Student: How does a binder grip a surface where acidic and basic side chains lie among exposed hydrophobic groups and a glycine-rich loop? That is the problem posed by this site on small ribosomal subunit protein uS8 from Candidatus Roizmanbacteria.

The target sequence is: MSAHIDLAIRIKNGYLAQKDLIEGTYSRLNENIVAILKEEGYIKDFEVKTDKNKSTLAITLLYRDREPAVQNIKIHSRPGQRRYAKMEEVKSVRGGLGVALISTPKGVMTDRKSRAEKIGGEVLLSVW

The starting nanobody is: QVQLVESGGGLVQAGGSLRLSCAASGFTSSIEAMAWFRRAPGKEREFVAAINWSDGETFYTDSVKGRFTISRDHAKNTVSLQMNSLRPEDTAVYYCATRFRGEHYIYWGQGTRVTVSA

In silico complex, binder last:
């Protein structure tokens, strides 16, 4: 339901508090989101930790010199106000400086991959 | 070693204009995008403007639309920000930022100070 919103808030707050490691709620959606964030350089790493049938995400935040890898996260799609884009409406974030994460029938992907595959979906969040 | 060198900051009266420049050097990958951010005293760094390097598409935060113009010079690997109709609330340290194609993080300049007096 609000899995991506909770994750986004925890990442943003973790960077504001200058933490090295944070915990996120596990979901398949959130695992897919952090995998993209790692690939795009917005986090250093993540790990799914399972204990007694309960899973969590251990997320290692990324700093370069003195700068957090994430400057901001904007949440687009929320319960009660879902945000969708057709394939021709998927736009770049800040000219390619950032990325948007889009939930599609083929999975969660970046705005760049969504345009390359010519598929639209639910615009979850943007990161820069 | 990647370097971003900002210039053009200074003191200006409200209603005035300044032009910021930022030159990128020391990179091996192609530039994907360049941008300007700013940090006012006591506030978080905020996005101002960006330009896609290949197609020149521009993006602005709402508070600067119609007053600021971002542009690029491919030959000099330089991004510029023409700031017109400046207001005291535009007072900040302005930072140049870039992302290179195939790289996964943003490089930052050291910043240039802009002060707009009433």
């Amino acid at each position: 339901m609000s899995a991506h919103i909770d994750l986004a808030i925890r990442i943003k707050n973790g960077y504001l508090a200058q933490k090295d490691l944070i915990e996120g709620t596990y979901s398949r959606l959130n695992e897919n989101i952090v995998a993209i964030l790692k690939e795009e350089g917005y986090i250093k790493d993540f790990e799914v930790k399972t204990d007694k049938n309960k899973s969590t995400l251990a997320i290692t935040l990324l700093y370069r010199d003195r700068e957090p890898a994430v400057q901001n996260i904007k949440i687009h799609s929320r319960p009660g106000q879902r945000r969708y884009a057709k394939m021709e409406e998927v736009k770049s974030v800040r000219g390619g400086l950032g990325v948007a994460l889009i939930s599609t029938p083929k999975g969660v992907m970046t705005d760049r991959k969504s345009r390359a595959e010519k598929i639209g979906g639910e615009v979850l969040l943007s990161v820069w | 070693q990647v370097q971003l060198v900002e210039s053009g900051g200074g003191l200006v009266q409200a209603g005035g204009s300044l032009r910021l420049s930022c030159a990128a050097s020391g990179f091996t990958s192609s530039i994907e995008a360049m941008a300007w951010f700013r940090r006012a005293p006591g506030k978080e760094r905020e996005f101002v403007a960006a330009i896609n390097w290949s197609d020149g598409e521009t993006f602005y935060t709402d508070s600067v639309k119609g007053r600021f113009t971002i542009s690029r010079d491919h030959a000099k690997n330089t991004v510029s920000l023409q700031m017109n109709s400046l207001r005291p609330e535009d007072t900040a340290v302005y930072y140049c930022a870039t992302r290179f194609r195939g790289e996964h993080y943003i490089y930052w300049g050291q910043g240039t100070r802009v002060t707009v007096s009433a």

Tutor: We can compare mutants with the best design so far, which we call the reference. Every structure and binding outcome here is computed, and none is measured. Numbering runs sequentially along each chain, without an antibody scheme.

Student: Give me a call on tyrosine in place of the binder's Ala33: keep, cut, or indifferent?

Tutor: Cut; predicted binding worsens sharply. Ala33, in CDR1, rests against the target's Gly96 and Leu97, and the mutant has no reliable docking position. A phenol ring probably cannot fit where a methyl group meets this loop.

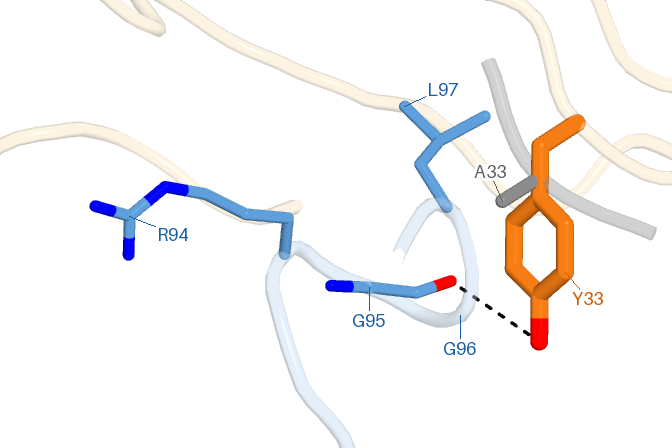
Tyrosine in place of Ala33 near target residues Arg94 to Leu97, with the old side chain gray, the new one orange and the target's residues blue. These views use one predicted model apiece and draw its polar contacts as dashes; the text follows the consensus of the predictions, so the two can differ.

Student: Is the mutant with leucine in place of Arg101 worse at binding than the reference?

Tutor: No, they are predicted to be comparable. This CDR3 arginine has no consistent partner, and leucine only grazes the target's Arg112. Neither seems to contribute much, and Arg101 stays.

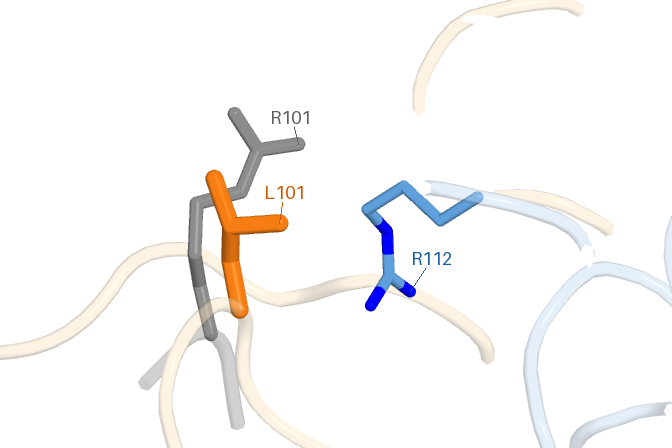
Leucine in place of Arg101, with the target's Arg112.

Student: Is phenylalanine in place of Tyr105 an improvement?

Tutor: No, its predicted binding is on par. Tyr105, in CDR3, leans on the target's Arg64. Phenylalanine also reaches Leu62, Tyr63 and Ala69, but the binder's His104 stops packing against the target's Glu39. The gains and loss may cancel, and the reference stands.

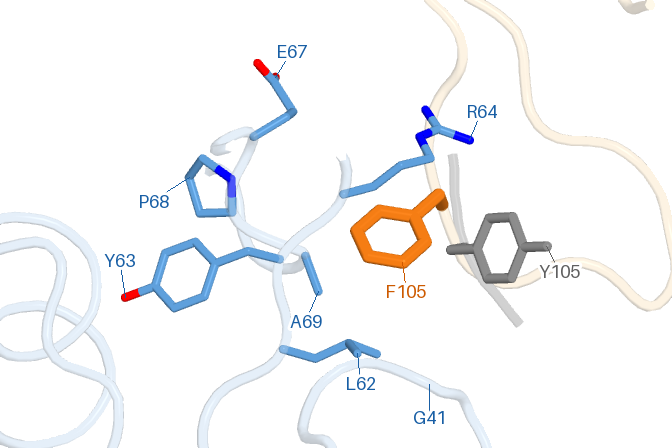
Phenylalanine in place of Tyr105, with target residues including Leu62, Tyr63, Arg64 and Ala69.

Student: How does glutamine in place of Glu32 alter recognition of the target?

Tutor: Predicted recognition worsens. Glu32, in CDR1, lies against the target's Gly96, while the mutant cannot be placed with confidence. Glutamine is similar in size but neutral, so the charge may matter, perhaps because the target's Arg112 is nearby.

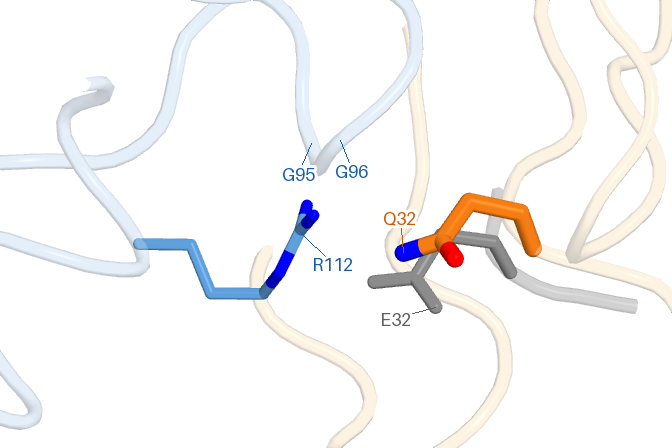
Glutamine in place of Glu32, with the target's Gly95, Gly96 and Arg112.

Student: Keep or cut aspartate in place of Tyr105?

Tutor: Cut; binding is expected to weaken. Tyrosine's contact with the target's Arg64 gives way to an uncertain complex. An acid beside arginine sounds attractive, but proximity alone apparently does not secure a useful salt bridge.

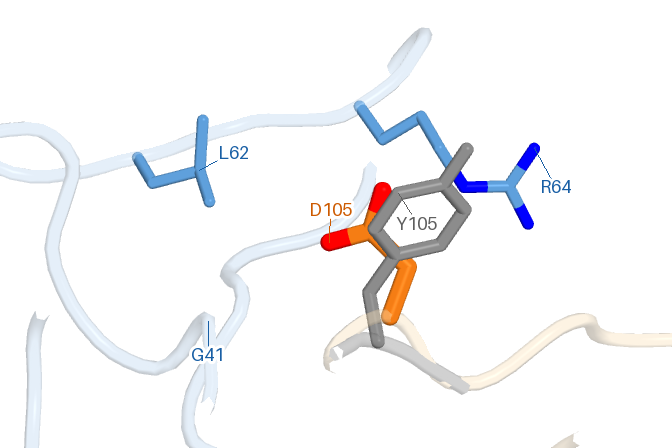
Aspartate in place of Tyr105, laid onto the reference's pose, with the target's Gly41, Leu62 and Arg64.

Student: Is histidine in place of Ala33 worse than the reference?

Tutor: Yes, far worse in the prediction. Alanine's fit against the target's Gly96 and Leu97 is replaced by no dependable arrangement. Even this smaller ring seems too bulky.

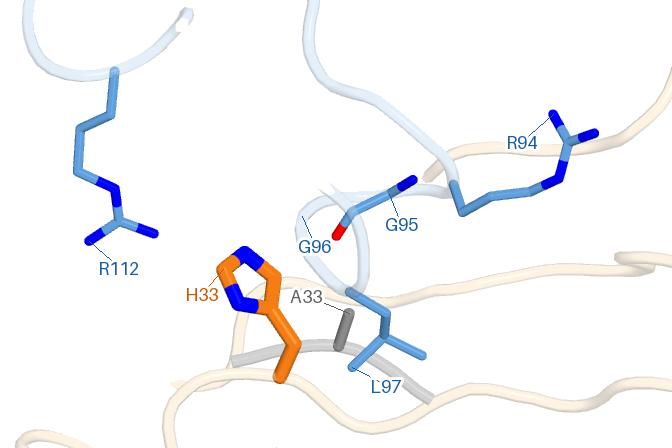
Histidine in place of Ala33, with the target's Arg94 to Leu97 and Arg112.

Student: Does leucine in place of Asn52 improve on the reference?

Tutor: No, it is a large predicted step backward. Asn52, in CDR2, touches the target's Gly95 and hydrogen-bonds to its backbone. Leucine is roughly as large but its side chain cannot make that bond, which may be why no convincing complex emerges.

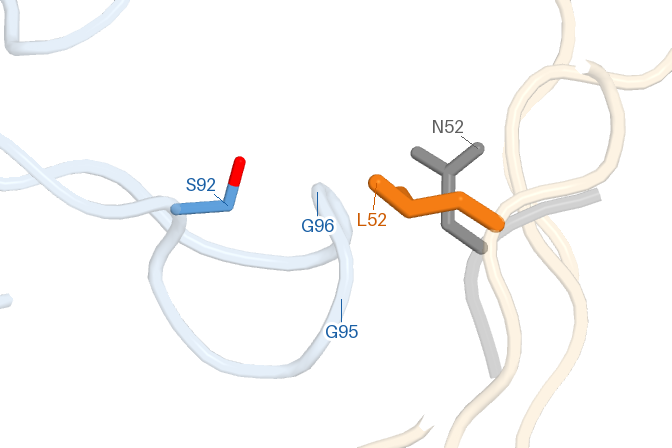
Leucine in place of Asn52, with the target's Ser92, Gly95 and Gly96.

Student: What does tryptophan in place of Tyr107 do to recognition?

Tutor: Modelled recognition is essentially unchanged. This CDR3 tyrosine meets the target's Arg64, whereas tryptophan finds no lasting contact. That interaction looks dispensable, though Tyr107 stays.

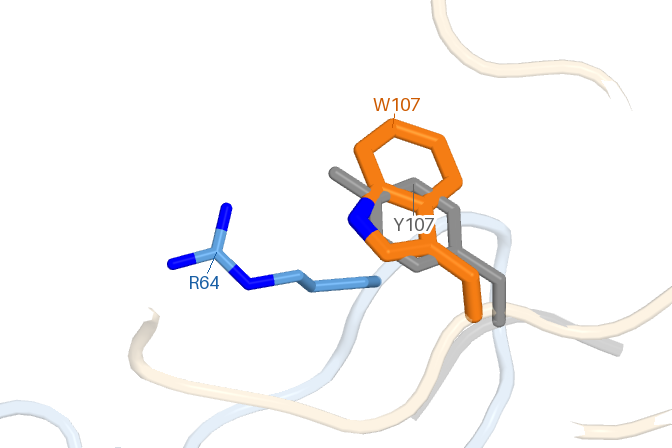
Tryptophan in place of Tyr107, with the target's Arg64.

Student: What is your call on threonine in place of Asn52?

Tutor: Cut; computed binding worsens, and the binder's placement becomes uncertain. Threonine can hydrogen-bond, but its shorter, branched side chain may not reach the target's Gly95 backbone as asparagine does.

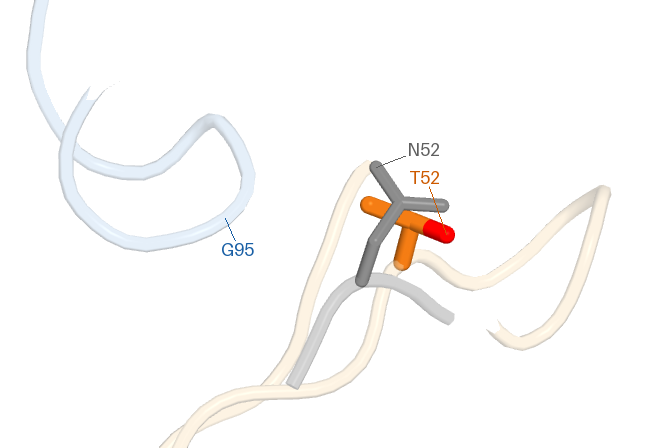
Threonine in place of Asn52, with the target's Gly95.

Student: Is the mutant with aspartate in place of Phe59 a worse binder?

Tutor: No, it is predicted to be far better, and it becomes the reference. Phe59, in CDR2, lies against the target's Arg94 and Gly95. Aspartate gives up Gly95 but keeps touching Arg94 and forms a salt bridge with it. Pairing that charge seems worth more than covering it with a ring.

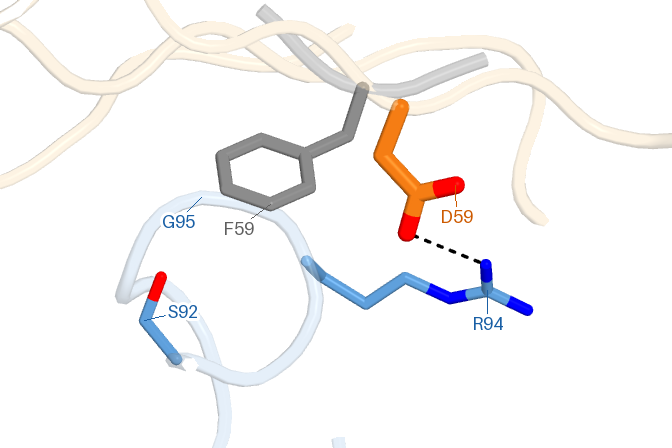
Aspartate in place of Phe59, with the target's Ser92, Arg94 and Gly95.

Student: Is glutamate in place of that Asp59 an improvement?

Tutor: No, it is a predicted step backward, so Asp59 stays. Glutamate retains the packing and salt bridge with the target's Arg94 and even adds a hydrogen bond to its backbone. The contacts do not explain the decline.

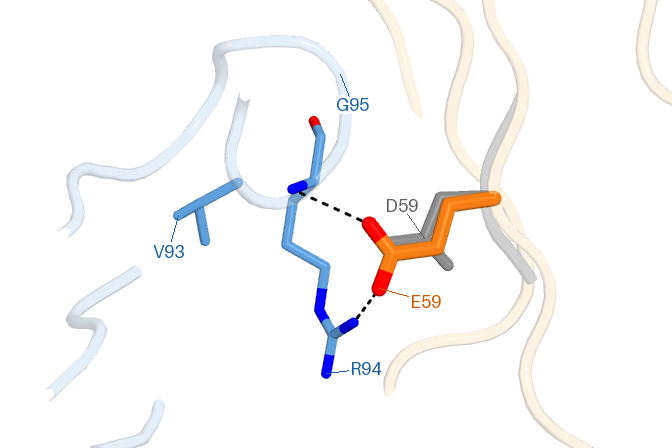
Glutamate in place of Asp59, with the target's Val93, Arg94 and Gly95.

Student: With Asp59 present, how does leucine in place of Asn52 alter recognition?

Tutor: Predicted recognition again worsens greatly. Asparagine's bond to the target's Gly95 backbone is unavailable, and the mutant has no trustworthy binding geometry. The new salt bridge apparently cannot compensate.

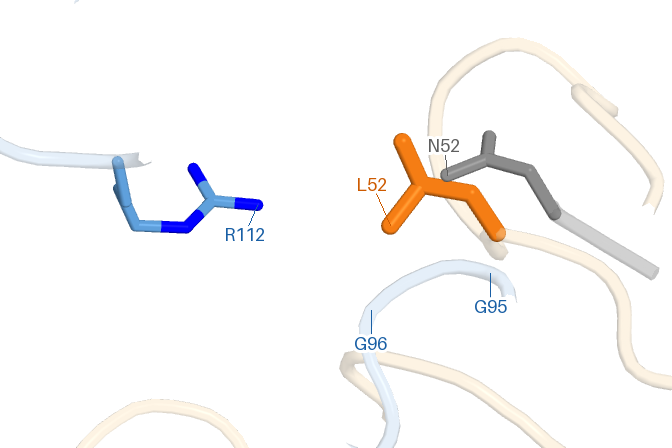
Leucine in place of Asn52, with the target's Gly95, Gly96 and Arg112.

Student: Keep, cut, or indifferent for glutamate in place of Ala33?

Tutor: Cut; predicted binding falls steeply. Where alanine sits against the target's Gly96 and Leu97, glutamate yields no settled complex. Tyrosine, histidine and glutamate differ chemically but are all larger than alanine, which points to limited space.

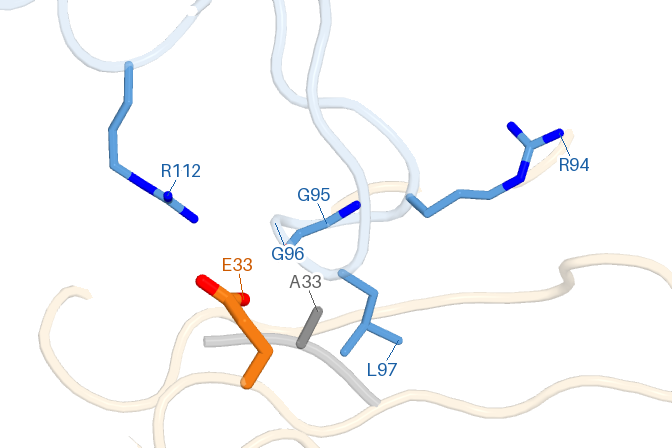
Glutamate in place of Ala33, with the target's Arg94 to Leu97 and Arg112.

Student: Is threonine in place of Tyr105 worse than the reference?

Tutor: No, its predicted binding is better, and it joins Asp59 in the reference. Both side chains rest on the target's Arg64, so the contacts leave the gain unexplained. Given the phenylalanine and aspartate mutants, a compact, uncharged residue may suit this spot best.

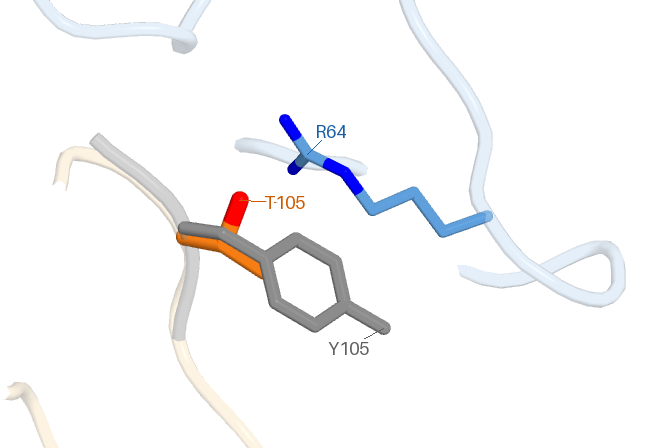
Threonine in place of Tyr105, with the target's Arg64.

Student: Does arginine in place of Glu57 improve binding?

Tutor: No, the prediction is a step backward. Either residue at this CDR2 position only brushes the target's Ser92, so direct contacts offer no explanation. A positive charge may be unwelcome near the target's Lys91 and Arg94.

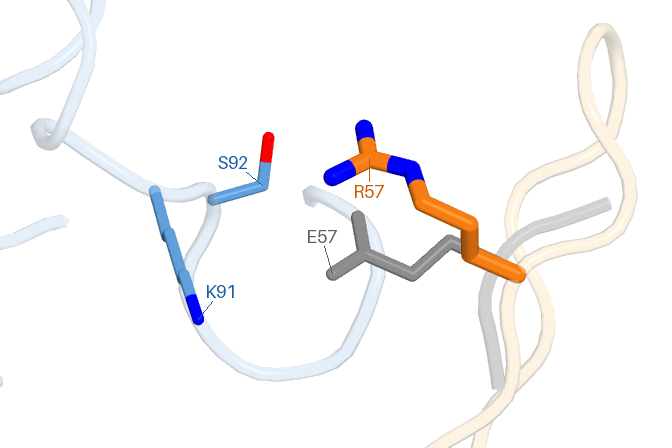
Arginine in place of Glu57, with the target's Lys91 and Ser92.

Student: How does asparagine in place of Ile106 alter recognition?

Tutor: Predicted recognition improves, and this mutant becomes the reference. Ile106, in CDR3, contacts the target's Leu97; asparagine keeps that contact and hydrogen-bonds to its backbone. Elsewhere, the binder's Ala97 now meets Leu97, its Arg99 bonds to the target's Glu40 backbone, and its Thr105 hydrogen-bonds to the target's Arg64. The amide may help seat the whole loop.

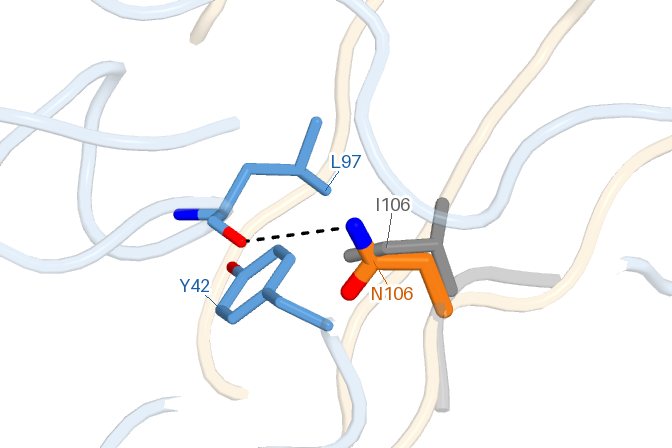
Asparagine in place of Ile106, with the target's Tyr42 and Leu97.

Student: Which design ranks highest overall?

Tutor: The one combining Asp59, Thr105 and Asn106, which has a confidently modelled interface and far better predicted binding than the start.

Its sequence is: QVQLVESGGGLVQAGGSLRLSCAASGFTSSIEAMAWFRRAPGKEREFVAAINWSDGETDYTDSVKGRFTISRDHAKNTVSLQMNSLRPEDTAVYYCATRFRGEHTNYWGQGTRVTVSA

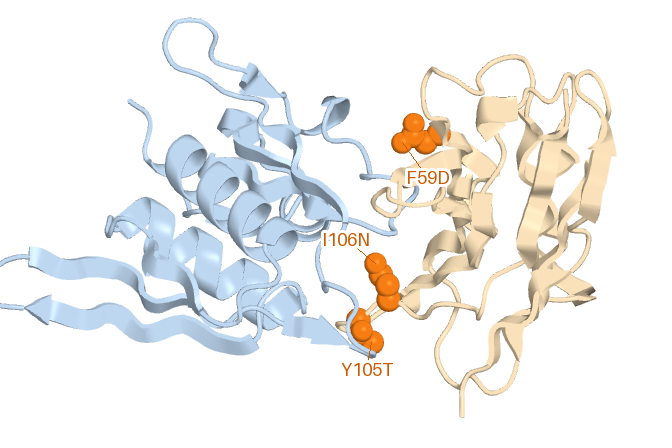
The whole final complex, with the target pale blue, the binder pale orange and the side chains that differ from the start as orange spheres.

Student: So what does this target want from a binder?

Tutor: The predictions favor a close, polar fit around the target's loop from Arg94 to Leu97. On the binder, that means tiny Ala33, Asp59 pairing with the arginine, and Asn52 and Asn106 bonding to the loop's backbone. They also favor Thr105 beside the target's Arg64, and acidic Glu32, which in the final model pairs with the target's Arg112.

Other modelled contacts are untested by mutation. The binder's Phe37 covers the target's Gln71, Leu97 and Trp128, its Arg99 pairs with the target's Glu40, and its Arg39 and Arg45 pair with the target's Glu67.

The predictions argue against bulk at binder position 33, losing the amide at 52, neutralising 32, lengthening the acid at 59, aspartate at 105 and arginine at 57. They do not reliably reward extra contacts, so choose each side chain for its size, charge and reach.